# Designing a minibinder against CheW

A proline in a proline-rich loop is the landmark of this site on CheW, a chemotaxis protein from a Chloroflexota bacterium. Beside that loop lies a largely hydrophobic surface of strands and a helix. The binder was a helical protein of 92 residues. All structures and binding changes here came from computation, with nothing measured in the lab.

Target sequence: MVEIETTSLLLCRLADEPHALLMSDVREVIRWRVPTPIPGSPETILGVIHHRGVVLPVVDLRPLLGLDTPPPKRSTRLLIVEHGGLEAALVSDAVVDIVEIEQSAVEPVPASLAAAQARFLAGLVYWAEQPVALLTLATLFAALTVDHAAG

Starting binder: NLEKGKKIVKELLKKKLKKKGKKVSGKSLNELFKEMGKSEFLKNAKEVLKEVEDEDAKKILKIILAILGPKEDPNEKFDFKEAIKKIKELNQ

Co-folded model of the target and the binder:
Amino acid sequence: MVEIETTSLLLCRLADEPHALLMSDVREVIRWRVPTPIPGSPETILGVIHHRGVVLPVVDLRPLLGLDTPPPKRSTRLLIVEHGGLEAALVSDAVVDIVEIEQSAVEPVPASLAAAQARFLAGLVYWAEQPVALLTLATLFAALTVDHAAG
Amino acid sequence: NLEKGKKIVKELLKKKLKKKGKKVSGKSLNELFKEMGKSEFLKNAKEVLKEVEDEDAKKILKIILAILGPKEDPNEKFDFKEAIKKIKELNQ
Repeated sequence: MVEIETTSLLLCRLADEPHALLMSDVREVIRWRVPTPIPGSPETILGVIHHRGVVLPVVDLRPLLGLDTPPPKRSTRLLIVEHGGLEAALVSDAVVDIVEIEQSAVEPVPASLAAAQARFLAGLVYWAEQPVALLTLATLFAALTVDHAAG
Repeated sequence: NLEKGKKIVKELLKKKLKKKGKKVSGKSLNELFKEMGKSEFLKNAKEVLKEVEDEDAKKILKIILAILGPKEDPNEKFDFKEAIKKIKELNQ
């Protein structure tokens, strides 16, 4: 018997743009907390927080994705994510829903979309007939290279 | 308390630089970083870490080195995954 493979996605917004993460990458969703800035950090690392006895980097992917970076508001969340034993807190402007999709519904990023931001995407998923950019920690950790912090 | 640690690290760095005869005017760690540049900042942060007793200040210095320290070449690109790995190692 062949089972249909499904996966759970966390639907969120980065700025006003729909994105998704694998629920298997997400450990917890918490309210926004002001990170402690660390001097010389790249734009993608807003600082660090203490969470459940550990220090986590607070990571903002919005500039890498070519998105606006609105200030935190009541809908702003930190997504506590983990992959391969590595943890971080991702900035999200809102958490929208948790959905189940067939694994085959994940489409690769089209080769015709050669924008620099496309390299950070693991795929596209259509939800309510709208394209939703899929971010996975595996792809993000593999792809992420930033210049050293500007002093 | 991370903010307390940052204040202590700032004062220790200013003291170290004053002993070396260098003028420092920065009022925050970020201002000191901008004044010194990455290489000099990391060099002095490593030196202060060897001397510091305050646990909050130690933690701040270790976080700084985890995020910035593995790449001492100022032109070398930031390795995000390595920084996260080093931060995880601090949590043991």

That proline, target Pro39, was initially surrounded by binder Leu29, Phe33, Phe41 and Ile64. The binder's helix 4 lay across target Ile38, Val48 and Val55, while its helix 5 reached target Leu86 and Phe141. Every edit below was made on the binder, starting from the best design so far, which I call the baseline.

## The proline-rich loop and the flanks

Leu68Trp + Lys88Asn sent predicted binding down from the baseline. In helix 4, Leu68 had rested on target Gly40, and the larger tryptophan added contact with Ser41 and hydrogen bonds to the target backbone at Pro39 and Gly40. In helix 5, Asn88 traded lysine's backbone hydrogen bond at target Gly85 for one at Glu87, and binder Ile87 lost target Val55. Extra hydrogen bonds evidently did not guarantee a gain.

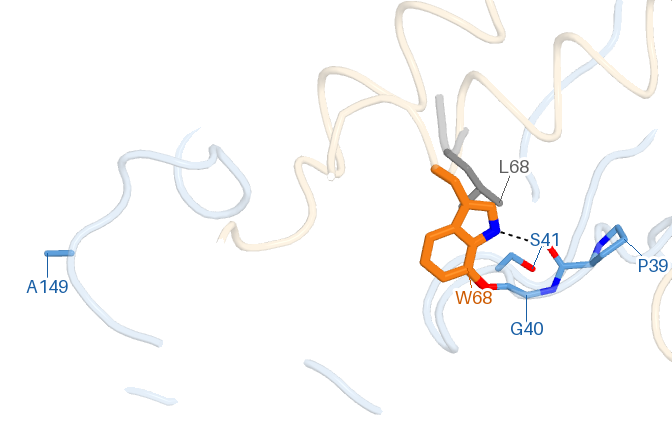
Leu68Trp near target Pro39, Gly40 and Ser41, with the old side chain gray, the new one orange and target residues blue. These views use one predicted model apiece and draw its polar contacts as dashes; the text goes by what most predictions agree on, which may be fewer bonds.

The binder with Leu2Ile + Lys34Arg was predicted to underperform the baseline badly. Leu2 in helix 1 had touched target Thr36, while Lys34 in helix 2 had no lasting partner. The variant could not be placed reliably on the target, a result the old contacts do not explain for such conservative edits.

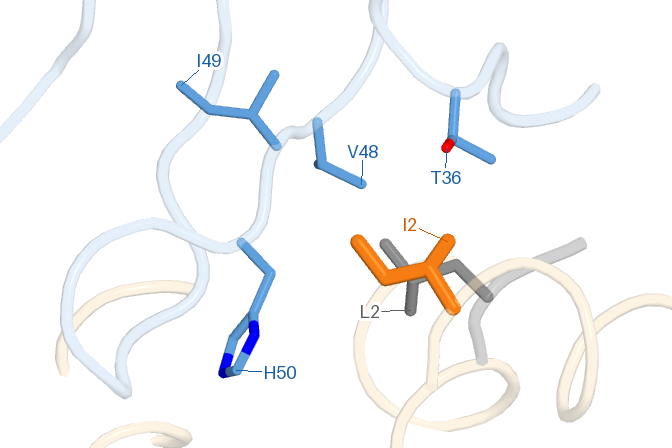
Leu2Ile beside target Thr36, Val48, Ile49 and His50.

Carrying Ile60Tyr + Ala83Ser, the binder improved in predicted binding and became the new baseline. Ile60 in helix 4 had made no consistent contact, but tyrosine lay against target Thr36 and Ile38 and hydrogen-bonded to the Pro37 backbone, which binder Lys6 stopped doing. Binder Leu2 also gained target Val48 and Ile49, and binder Glu3 bonded to target Thr36.

Position 83 stayed out of contact, so tyrosine was the likelier contributor, though it was not tested alone. Its ring and hydroxyl suit a loop offering both nonpolar surface and free backbone groups.

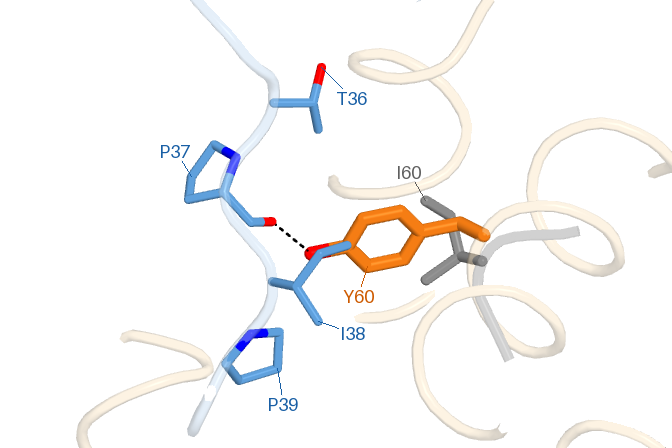
Ile60Tyr alongside target Thr36, Pro37, Ile38 and Pro39.

## The rim near target Gly85 and Leu86

The Leu29Val + Lys88Ala variant was modelled as a much worse binder than the baseline. Valine in helix 2 still met target Pro39, but alanine gave up lysine's contact and hydrogen bond with target Gly85 and only grazed Leu86. Binder Leu2 lost target His50 and binder Asn30 lost its bond to the target Gly40 backbone, although binder Phe80 gained target Leu140. Shortening side chains on both flanks may have loosened the fit.

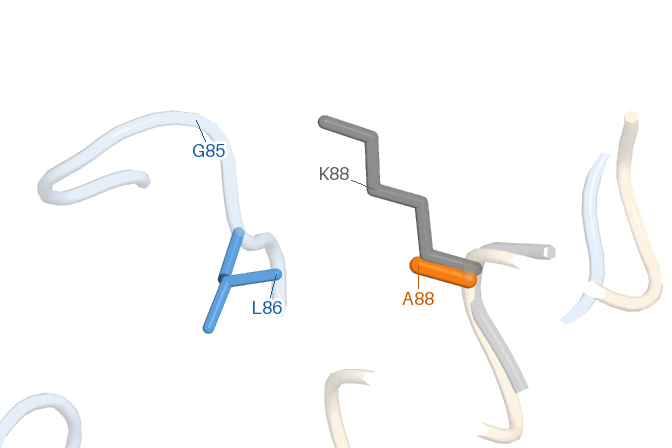
Lys88Ala near target Gly85 and Leu86.

Relative to the baseline, Lys71Trp + Lys88Tyr greatly weakened the predicted association. Lys71 sat in a binder loop with no regular target contact, whereas Lys88 engaged target Gly85. With bulky aromatics replacing both flexible, charged side chains, no dependable complex emerged, and either edit could have been responsible.

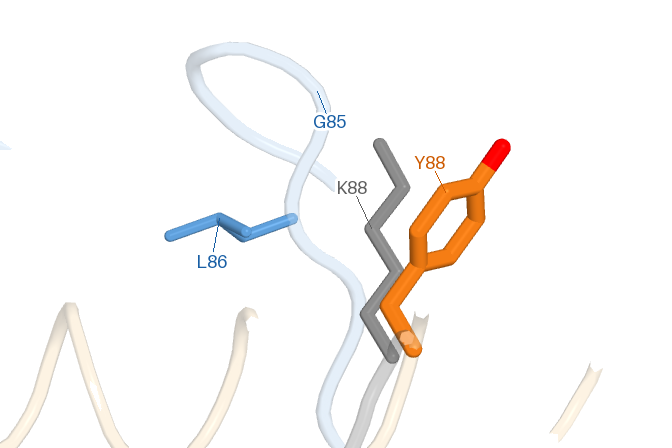
Lys88Tyr near target Gly85 and Leu86.

With Leu2Ala + Asn91Glu, computed binding fell far below the baseline. Leu2 had covered target Thr36, Val48, Ile49 and His50, and Asn91 in helix 5 had met target Val54 and Val55, hydrogen-bonding to the latter's backbone. The variant's position was too uncertain to read contacts from. Plausibly, alanine offered too little surface, or glutamate, which cannot donate a side-chain hydrogen bond when charged, was a poor substitute for the amide.

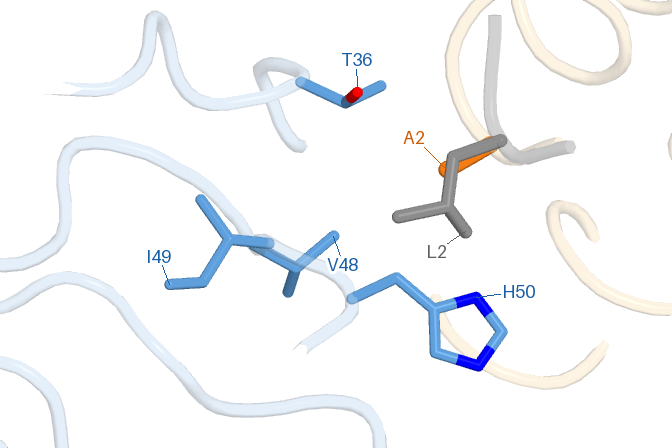
Leu2Ala beside target Thr36, Val48, Ile49 and His50.

The binder with Lys77Glu + Lys85Gln fell short of the baseline in the prediction. Loop residue Lys77 had leaned on target Val146, while glutamate merely brushed His148. Gln85 in helix 5 kept lysine's contact with target Leu86. The lost valine contact or the shift toward negative charge might account for the drop.

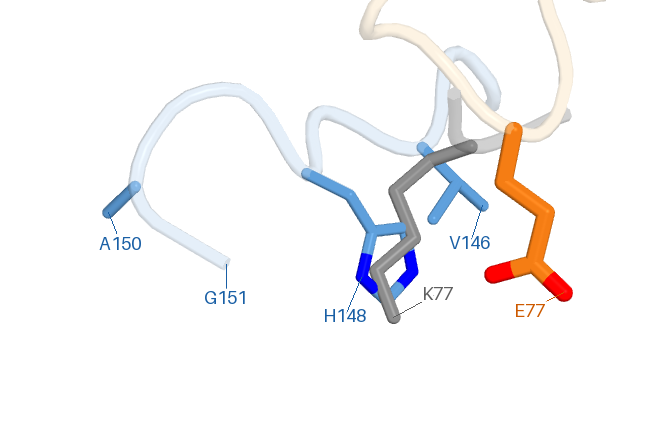
Lys77Glu near target Val146, His148, Ala150 and Gly151.

Carrying Phe41Met + Lys85Met, the binder was severely impaired in predicted binding. Phe41 in helix 3 had touched target Pro39, and methionine no longer did. Met85 preserved the contact with target Leu86, and binder Phe80 picked up target Leu140. Aromatic rings stack well against proline, so I suspect the missing ring mattered more.

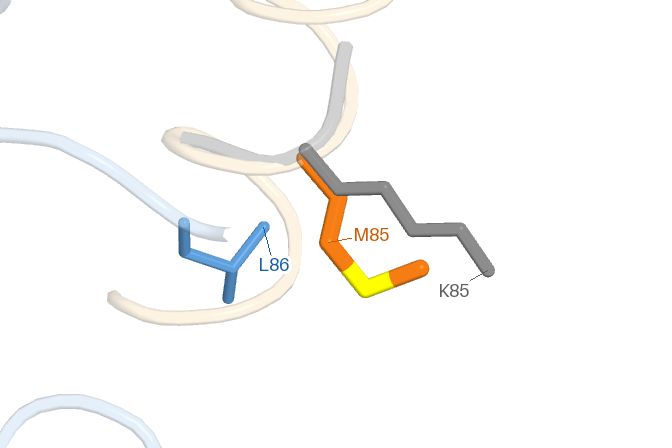
Lys85Met next to target Leu86.

## Helix 5, the Phe141 patch and the loop's edge

The Lys81Ile + Ile84Leu variant was predicted to be a better binder than the baseline and replaced it. In the preceding model, both helix 5 positions had touched only target Leu86. Now Ile81 met target Phe141, Leu84 spanned target Pro57, Leu86 and Phe141, and binder Lys88 gained target Leu86. Isoleucine probably suited this greasy patch better than a charged residue, while leucine, which branches farther from the backbone, may have fitted its contours better.

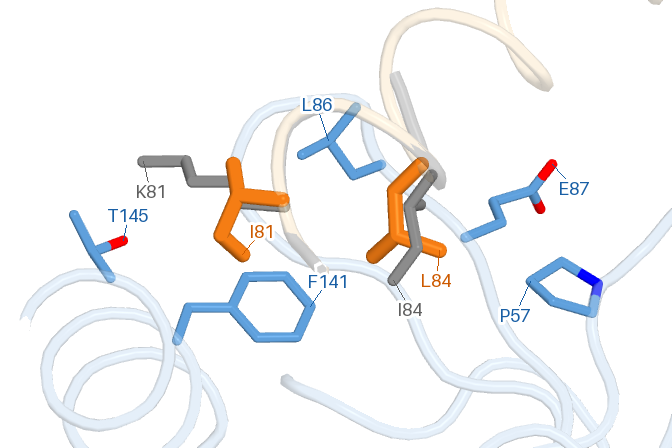
Ile84Leu and Lys81Ile among target Pro57, Leu86, Glu87, Phe141 and Thr145.

Relative to that baseline, Asn44Val + Lys88Val weakened the modelled association. Position 44 in helix 3 stayed clear of the target either way. Val88 retained target Leu86 but lost Gly85 and its hydrogen bond, and binder Lys85 came away from target Leu86. Valine may have been too short for this rim, and it is also a mediocre helix former.

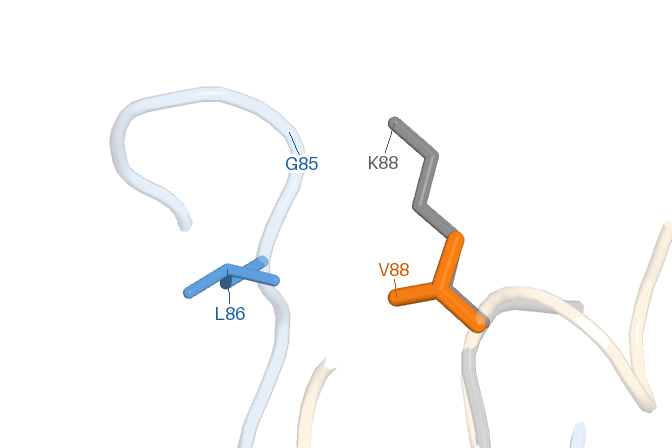
Lys88Val near target Gly85 and Leu86.

Tyr60Ile + Leu84Ile brought predicted binding sharply down from the baseline. Restoring Ile60 removed the contacts with target Thr36, Pro37 and Ile38, while Ile84 kept target Pro57 and Leu86 but lost Phe141. Binder Glu3 also left target Thr36, and binder Lys6 exchanged its nonpolar contact with target Pro37 for the old backbone hydrogen bond. This supported the earlier gains without separating their contributions.

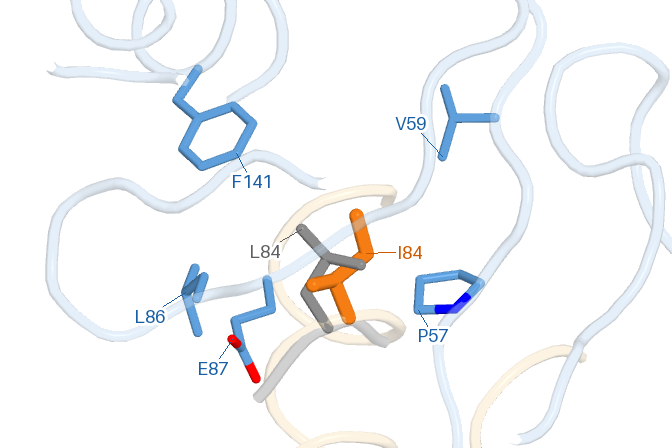
Leu84Ile among target Pro57, Val59, Leu86, Glu87 and Phe141.

The binder with Asn30Lys + Lys86Arg was predicted to outbind the baseline and was carried forward. Asn30 in helix 2 had hydrogen-bonded to the target Gly40 backbone, whereas lysine only skimmed Pro39. Binder position 86 had no persistent contact before or after. Binder Ile87 lost target Pro57, and binder Lys88 lost its bond to target Gly85. The contacts do not explain this gain, but they suggest neither hydrogen bond was essential.

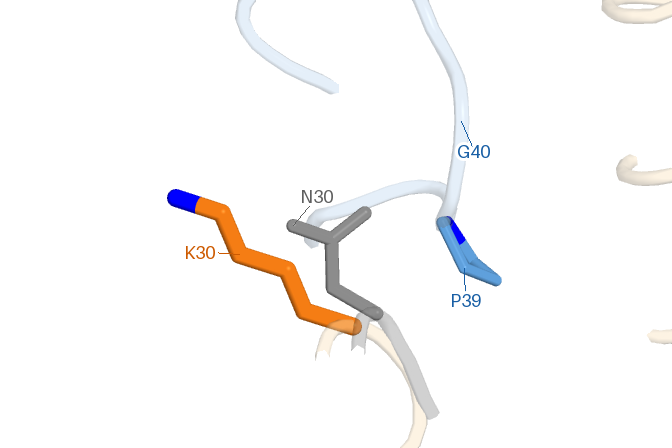
Asn30Lys beside target Pro39 and Gly40.

Carrying Leu84Ile + Asn91Asp, the binder lost ground to the baseline in computed binding. Ile84 held only target Leu86, giving up Pro57 and Phe141. Asp91 kept target Val54 and the Val55 backbone bond but no longer nestled against Val55. Binder Ile87 regained target Pro57, while binder Lys59 lost a hydrogen bond to target His50 and binder Lys88 lost target Leu86. Thinner coverage of the hydrophobic surface was a likely cause.

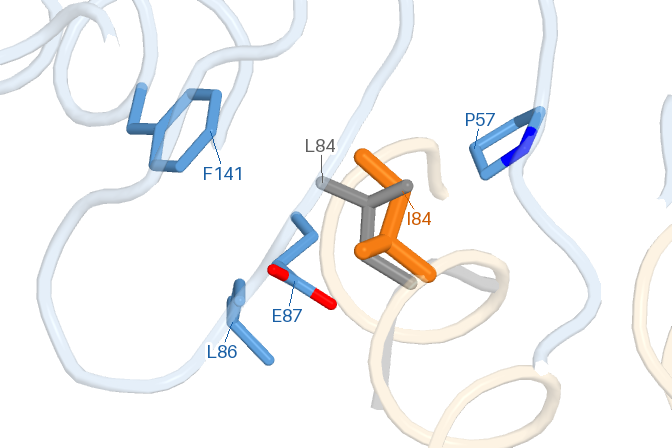
Leu84Ile near target Pro57, Leu86, Glu87 and Phe141.

The Lys30Glu + Leu84Pro variant was expected to be a far worse binder than the baseline, and no trustworthy placement was found. Lys30 had been marginal at target Pro39, but Leu84 had bridged target Pro57, Leu86 and Phe141. Proline lacks the backbone NH a helix needs and may have distorted helix 5, although the charge reversal could also have contributed.

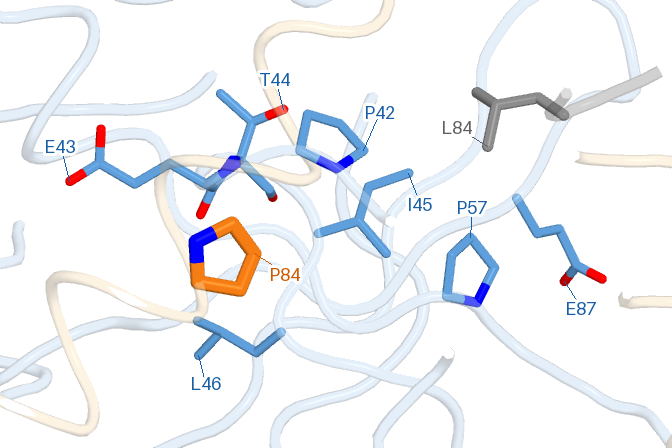
Leu84Pro, with the variant laid onto the earlier design's pose, shown with target Pro42, Ile45, Pro57 and Glu87.

## The surface around target Ile45

Relative to the baseline, Leu29Ile + Phe78Ile weakened the predicted association. Ile29 stayed on target Pro39. Loop residue Phe78 had spanned target Pro42 and Ile45, but the smaller isoleucine reached only Pro42. Binder Lys30 and Ile67 gained target Pro39 and Ser41 respectively, while binder Leu2 lost target Val48. The broad ring seemed better suited to bridging this surface.

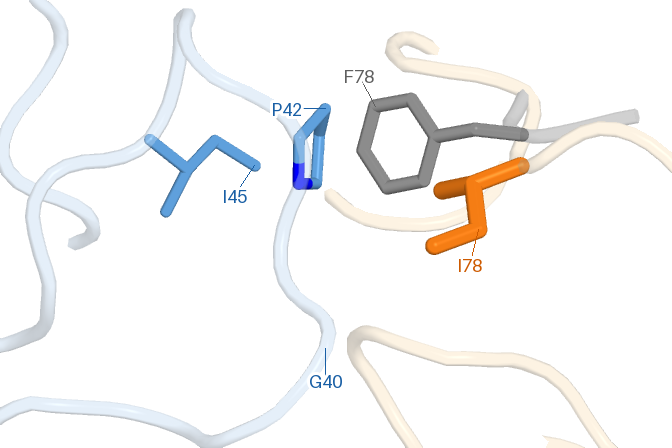
Phe78Ile near target Gly40, Pro42 and Ile45.

With Phe80Lys + Leu84Ile, modelled binding dropped far below the baseline, and the binder could not be positioned with confidence. Phe80 in helix 5 had sat among target Ile45, Val59, Phe141 and Leu144, near Leu84's patch. Burying a charge there should be costly. Since earlier designs with Ile84 had formed clear complexes, the lysine was the stronger suspect.

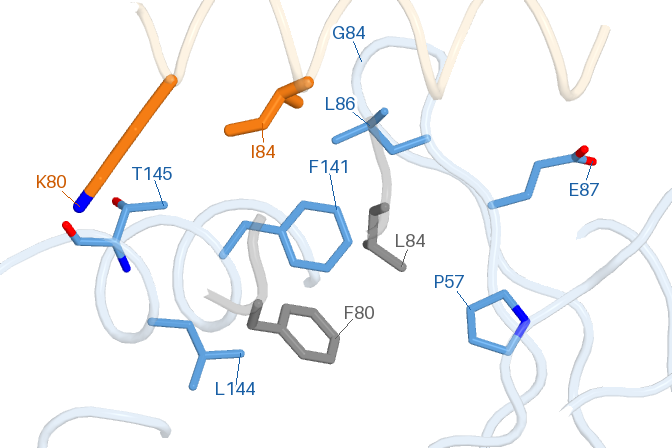
Leu84Ile and Phe80Lys, with the variant laid onto the earlier design's pose, near target Pro57, Leu86, Phe141 and Leu144.

The binder with Ile67Val + Leu68Ile roughly matched the baseline in predicted binding and was not adopted. Both helix 4 positions kept their partners: target Ile38 and Ile45 for Val67, and target Gly40 for Ile68. Binder Lys30 gained target Pro39, and binder Ile87 gained target Pro57. Modest aliphatic swaps appeared tolerable here.

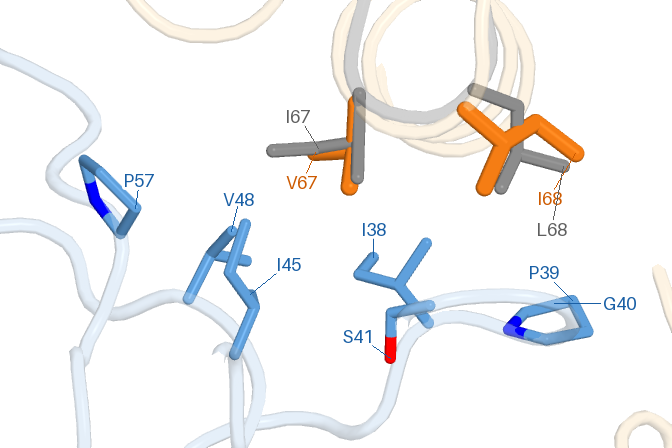
Ile67Val and Leu68Ile near target Ile38, Pro39, Gly40, Ser41 and Ile45.

## The whole interface

The best design combined Asn30Lys + Ile60Tyr + Lys81Ile + Ala83Ser + Ile84Leu + Lys86Arg. It was predicted to bind far better than the start, with a confidently modelled interface.

Final binder: NLEKGKKIVKELLKKKLKKKGKKVSGKSLKELFKEMGKSEFLKNAKEVLKEVEDEDAKKYLKIILAILGPKEDPNEKFDFIESLKRIKELNQ

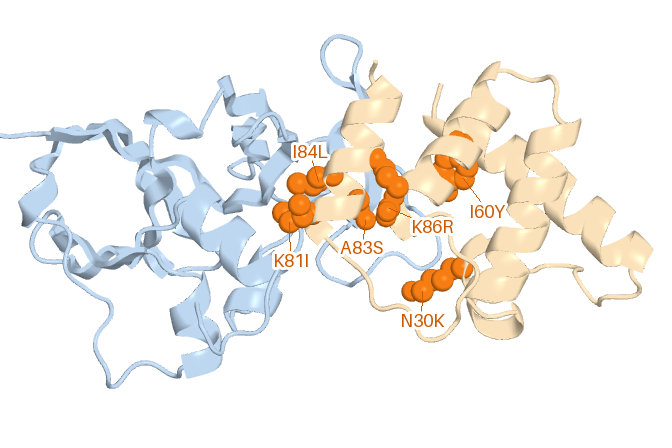
The final complex, with the target pale blue, the binder pale orange and side chains that differ from the start as orange spheres.

## What CheW wants from a binder

Because the edits came in pairs, single-position preferences remain inferences. At the target's proline-rich loop, the predictions favor aromatics: binder Tyr60 along Thr36 to Ile38, Phe41 against Pro39, and Phe78 across Pro42 and Ile45. Binder Leu2 and Leu29 are best left as leucines, while positions 67 and 68 tolerate similar aliphatic side chains.

On the target's hydrophobic patch around Pro57, Leu86 and Phe141, the predictions favor binder Phe80, Ile81 and Leu84. At the rim they favor the long, flexible binder Lys88 and a neutral amide at binder position 91, beside target Val55.

They argue against charge at binder position 80, proline in helix 5, acids at position 91 and shrinking the aromatic contacts. Covering the target's nonpolar surface was generally a better guide to predicted binding than adding hydrogen bonds.